Substitutions in a minibinder against a Bacteroides GxxExxY protein

The target is a GxxExxY protein from Bacteroides.

Target sequence: MDNFLAMERKGRDLFKSLLEDGNITKYKESTGRYNPVDFYLMHNEDKIVAEIKCRDIRYVNYPTHLMETEKLKSLLAVKDTHDCKAAWYVNFFGEDICFIYNADKVKNLRSETAYCNYTTANYNYYKTTKGVIMIPTNLAGIFIRKNGRWRNGSLKDITTFATSK

Starting minibinder sequence: MMRLRVEVAGRSFEIESSKDDSGVEENEEEVFEEVLKLVRRNPELAEEQIPPLRIYDLDTGKVYRYRLYYDPAEKQLMIIKRKEEQ

All structures and binding effects here come from computation, and none has been measured.

Step 1 makes A73M+E85D, both in binder loops, and the result is predicted to bind much more tightly than the start. The starting design has no reliable placement on the target. Now M73 nestles against target K53, C54, R55, N91 and F93, and its backbone hydrogen bonds to R55. Methionine is long, flexible and nonpolar, so it can plausibly reach the F93 ring and the hydrocarbon stems of K53 and R55 where alanine cannot. Binder D85 makes no lasting contact, which points to M73, although this step does not separate them. The pair is kept, and this design becomes the incumbent.

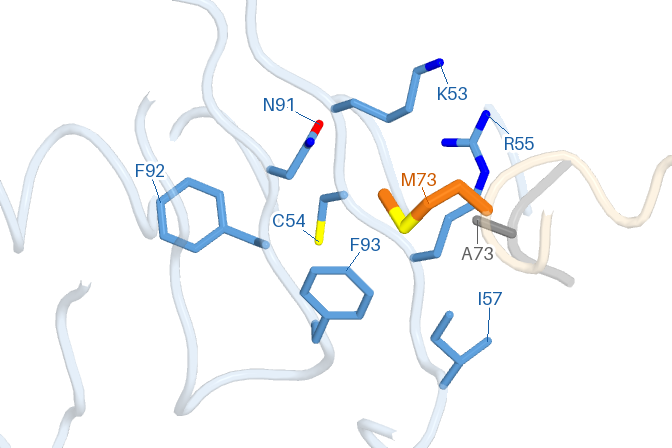
A73M is shown with target K53, C54, R55, N91 and F93, with the old side chain gray, the new one orange and target residues blue. The close-ups each come from a single predicted structure, whose polar contacts are dashed; a bond that most other predictions lack is treated as absent in the text.

Step 2, E29M+M73W, is predicted to bind much more weakly than the incumbent. Binder E29, in the first helix, had rested against target Y115, and M73 had filled the site by target F93, but the variant cannot be placed with confidence. A rigid indole may be too bulky for that site, though the helix substitution could also be responsible. Neither is kept.

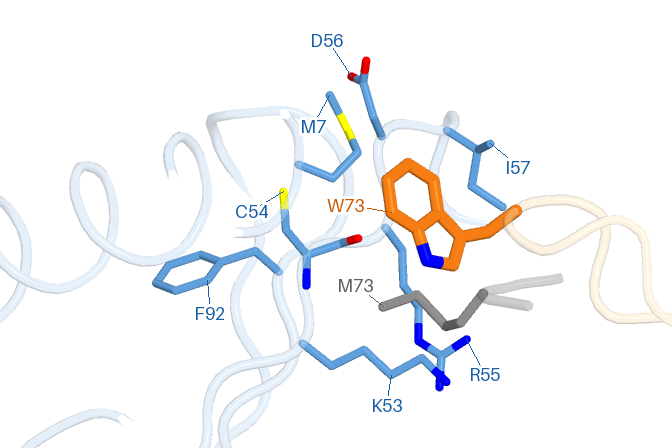
M73W is shown with target K53, C54, R55, I57 and F92.

In step 3, F32I+E47Q gives a design predicted to bind more weakly. In the binder's first helix, I32 still meets target Y115 as phenylalanine did, while position 47 in the second helix loses its faint contact with target Y62. Binder E29 and E33 let go of Y115, and E28 hydrogen bonds to it instead. Binder Y69 and Y70 gain contacts with Y62. Trading a flat ring for a branched side chain may shift how the helix sits on Y115, but the pair is only tested together. Both are dropped.

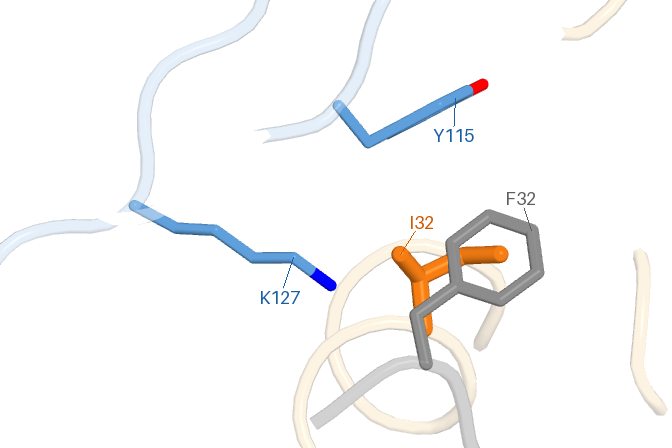
F32I is shown with target Y115 and K127.

Step 4 tries A9G+M78F, which is predicted to bind more weakly. Binder loop position 9 has no lasting target contact either way. On the fifth strand, F78 keeps methionine's contacts with target L66 and C116 and adds A114, while binder Q76 trades its hydrogen bond to target K130 for contact with Y118. The stiffer ring may displace the strand, or glycine may loosen the binder's fold. The incumbent stays.

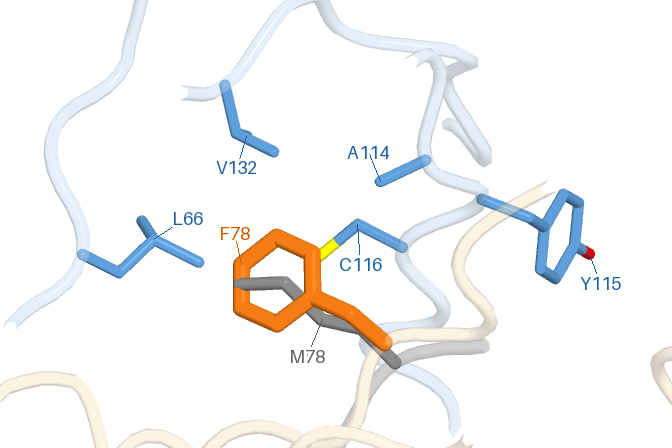
M78F is shown with target L66, A114 and C116.

With M73E+R82Y, step 5 is predicted to bind much more weakly, and no dependable pose remains. Glutamate puts a charge where methionine lay against target C54 and F93, and tyrosine removes the binder loop arginine that formed a salt bridge with target E112. Either could be costly, and removing that arginine's likely repulsion with target R110 evidently does not compensate. Both are discarded.

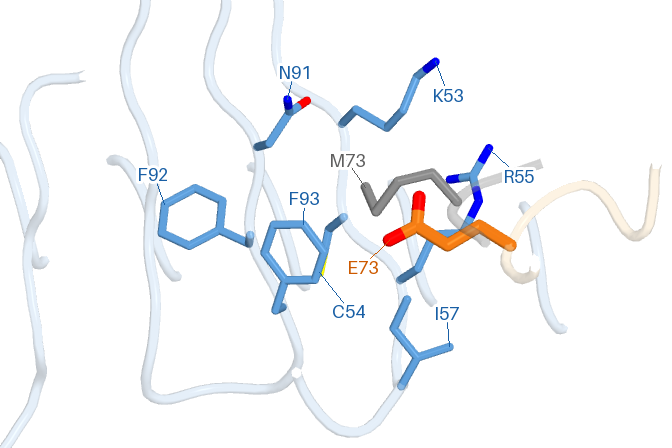
M73E is shown with target K53, C54, R55, N91 and F93.

Step 6, M2G+Q49Y, is predicted to bind more weakly. Binder loop residue Q49 had leaned on target Y62. Tyrosine spreads across target R55, I57, Y62, H65 and F93 and hydrogen bonds to the L66 backbone, while binder E33 loses its packing against target Y115. The broader footprint does not explain the outcome. Position 2 lies away from the interface, but glycine is a poor strand former and might destabilize the binder's first strand. Neither substitution goes forward.

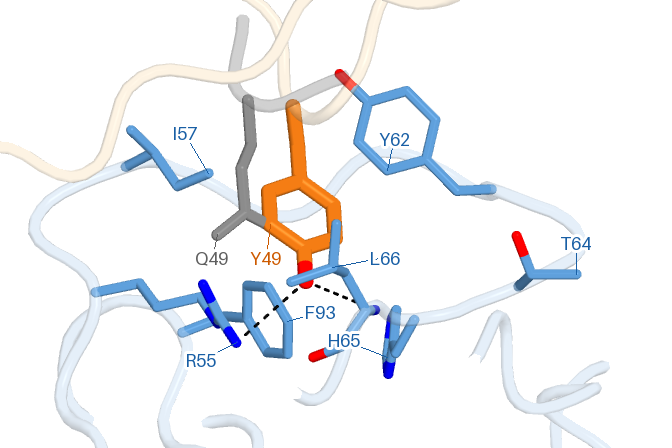
Q49Y is shown with target R55, I57, Y62, H65, L66 and F93.

Step 7 makes M73D alone, and the design is predicted to bind much more weakly. Methionine's fit against target K53, C54, R55, N91 and F93 gives way to an uncertain placement, and here position 73 is isolated as the cause. An acid might look attractive beside lysine and arginine, but the site seems to want nonpolar reach, and burying a short carboxylate means stripping away its water. M73 stays.

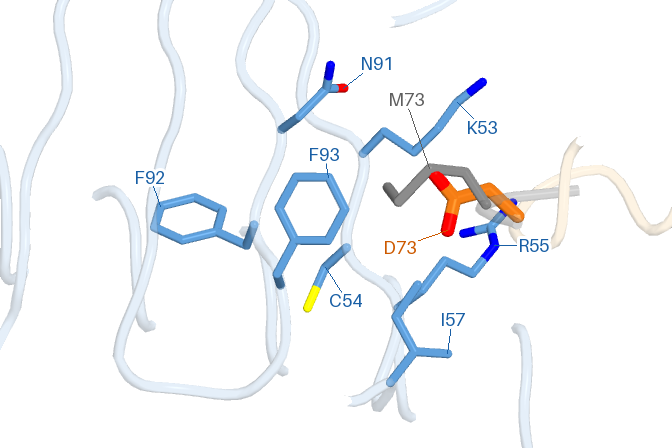
M73D is shown with target K53, C54, R55, N91 and F93.

Step 8 combines Q49S+I79R and is predicted to bind much more weakly, with no settled pose. In the incumbent, Q49 touches target Y62, and I79 on the fifth strand pairs backbone to backbone with target Y115. Serine may be too short to reach Y62. Arginine can still make a backbone hydrogen bond, but lacks the branching that helps isoleucine hold a strand extended. The two effects cannot be separated, and both substitutions are dropped.

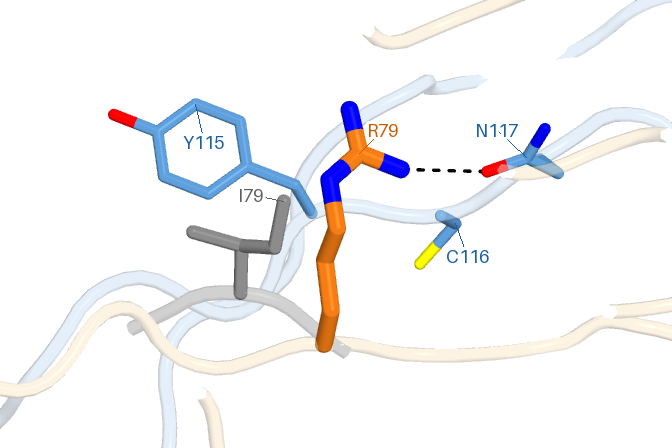
I79R is shown with target Y115, C116 and N117.

For step 9, E47R+D71L, the binder is again predicted to bind much more weakly. Binder E47 had only grazed target Y62, and D71 on the fourth strand had only brushed target L66, so these contacts hardly explain why the variant has no reliable placement. One possibility is that D71 helps shape the turn carrying M73. The incumbent is unchanged.

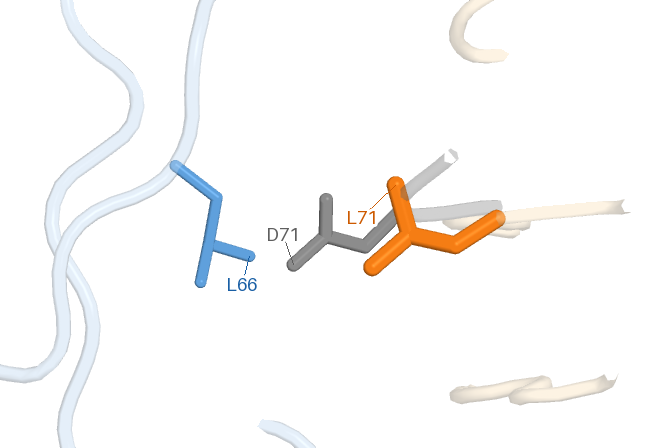
D71L is shown with target L66.

Step 10 is the single substitution E74W, predicted to bind more weakly. This binder loop glutamate had formed salt bridges with target K53 and R55. Tryptophan lies instead against target L66, E68, C116 and T120, and binder Q76 loses its hydrogen bond to target K130. The new packing apparently fails to repay the lost charge pairing, so E74 is retained.

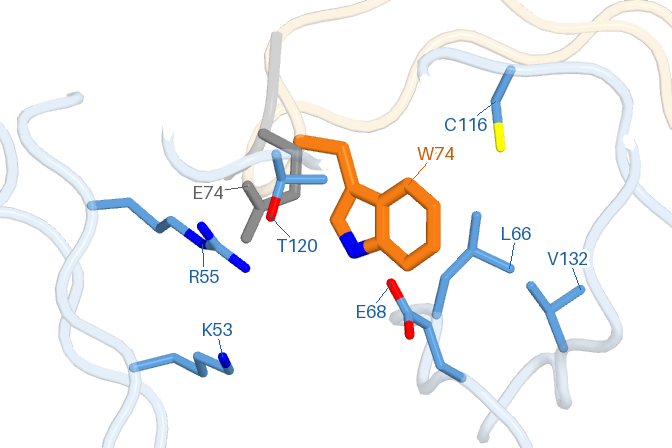
E74W is shown with target K53, R55, L66, E68, C116 and T120.

Step 11, Q49S+M73Q, is predicted to bind much more weakly. The incumbent's contacts at target Y62 and around F93 give way to an unreliable pose. Glutamine is uncharged and about as long as methionine, so the result fits a need for nonpolar character at binder position 73, although Q49S could account for it too. Neither is kept.

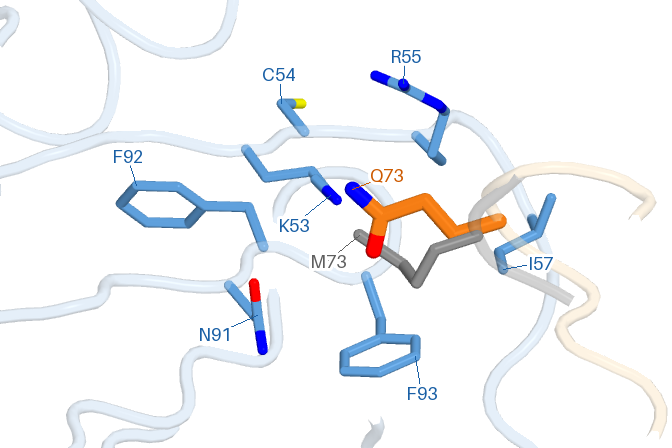
M73Q is shown with target K53, C54, R55, N91 and F93.

In step 12, Q49E on its own is predicted to bind much more weakly. Glutamate has nearly the shape of the glutamine that lay against target Y62, yet the binder no longer finds a clear position. This patch probably tolerates a buried charge poorly, or needs the amide's hydrogen bond donor. Q49 stays.

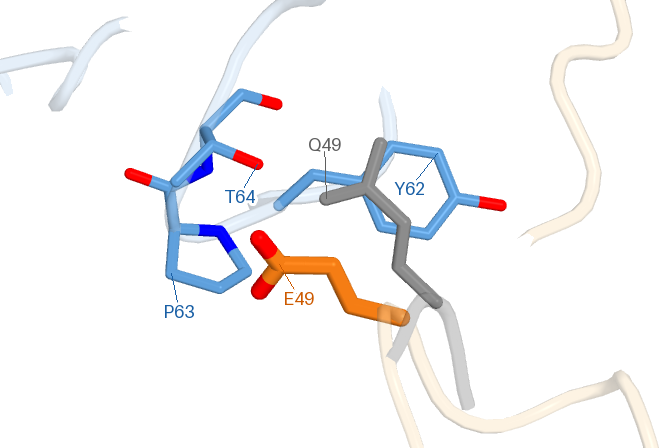
Q49E is shown with target Y62, P63 and T64.

Step 13 introduces V63E+Q76R, and this design is predicted to bind more tightly. Binder position 63, on the fourth strand, has no lasting target contact before or after. On the fifth strand, R76 gives up glutamine's contact with target C116 and its hydrogen bond to K130, and puts a positive charge near that lysine. Those local changes do not explain the gain. Elsewhere, binder Q49 extends to target P63 and T64 and binder Y70 meets target Y62, so the benefit may come from altered seating. The pair is carried forward in the new incumbent.

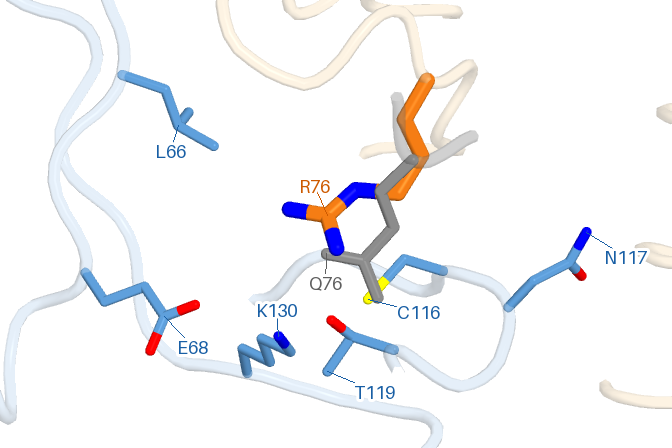
Q76R is shown with target E68, C116 and K130.

Step 14, L77F on the binder's fifth strand, is predicted to bind more tightly. Neither side chain stays in contact with the target, so the effect is presumably indirect, perhaps through better packing within the binder. The backbone of binder A46 gains a hydrogen bond to target Y62, while binder R82 moves back near the like charge of target R110. This design becomes the incumbent.

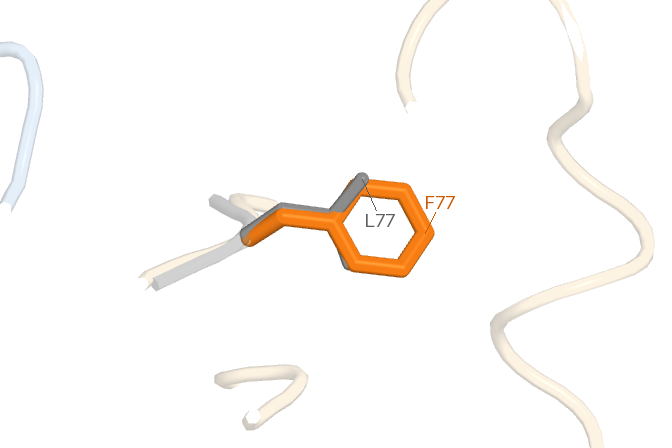
L77F is shown with no target residue close enough to be drawn.

Step 15 makes E84D in a binder loop and is predicted to bind about as tightly as the incumbent. Glutamate had only skimmed target R110, whereas aspartate forms a salt bridge with it. An ion pair near the chain's end may be too mobile and exposed to water to add much. The substitution is not kept.

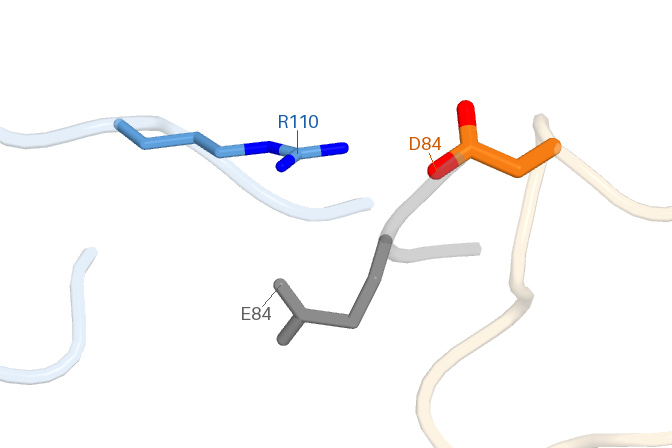
E84D is shown with target R110.

The best design overall is the one from step 14, which carries V63E+A73M+Q76R+L77F+E85D. It has a confidently modelled interface and is predicted to bind much more tightly than the start.

Final sequence: MMRLRVEVAGRSFEIESSKDDSGVEENEEEVFEEVLKLVRRNPELAEEQIPPLRIYDLDTGKEYRYRLYYDPMEKRFMIIKRKEDQ

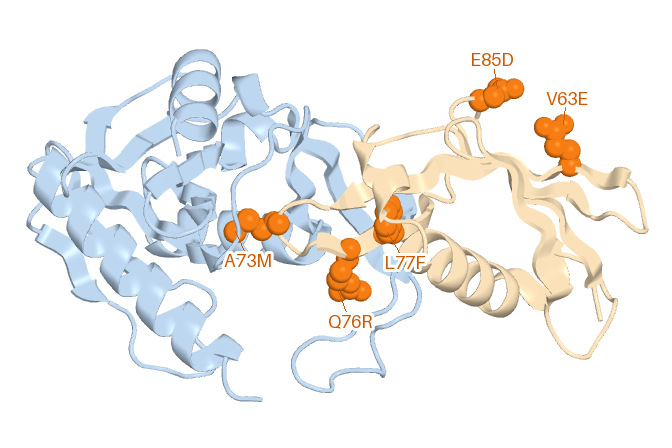
The whole final complex is shown with the target pale blue, the binder pale orange and the side chains that differ from the start as orange spheres.

The predictions favor a flexible, nonpolar methionine at binder position 73, lying against target K53, C54, R55, N91 and F93, with a glutamate next door at 74 to pair with K53 and R55. At binder position 49 they favor a neutral glutamine, which in the final model lies along target Y62, P63 and T64 and hydrogen bonds to T64. Phenylalanine is preferred to leucine at binder position 77, despite sitting outside the interface.

The remaining contacts are less directly tested. Binder M78 covers target L66, A114 and C116, the backbones of binder I79 and K81 pair with target Y115 and T113, and binder R67 forms a salt bridge with target E112. The binder's first helix surrounds Y115 with E29, F32, E33 and L36. The clearest things to avoid are an acid at 49 or 73 and trading the charge at 74 for aromatic bulk. On the evidence of paired substitutions only, the predictions also discourage tryptophan or glutamine at 73, serine or tyrosine at 49, isoleucine at 32, leucine at 71, phenylalanine at 78 and arginine at 79.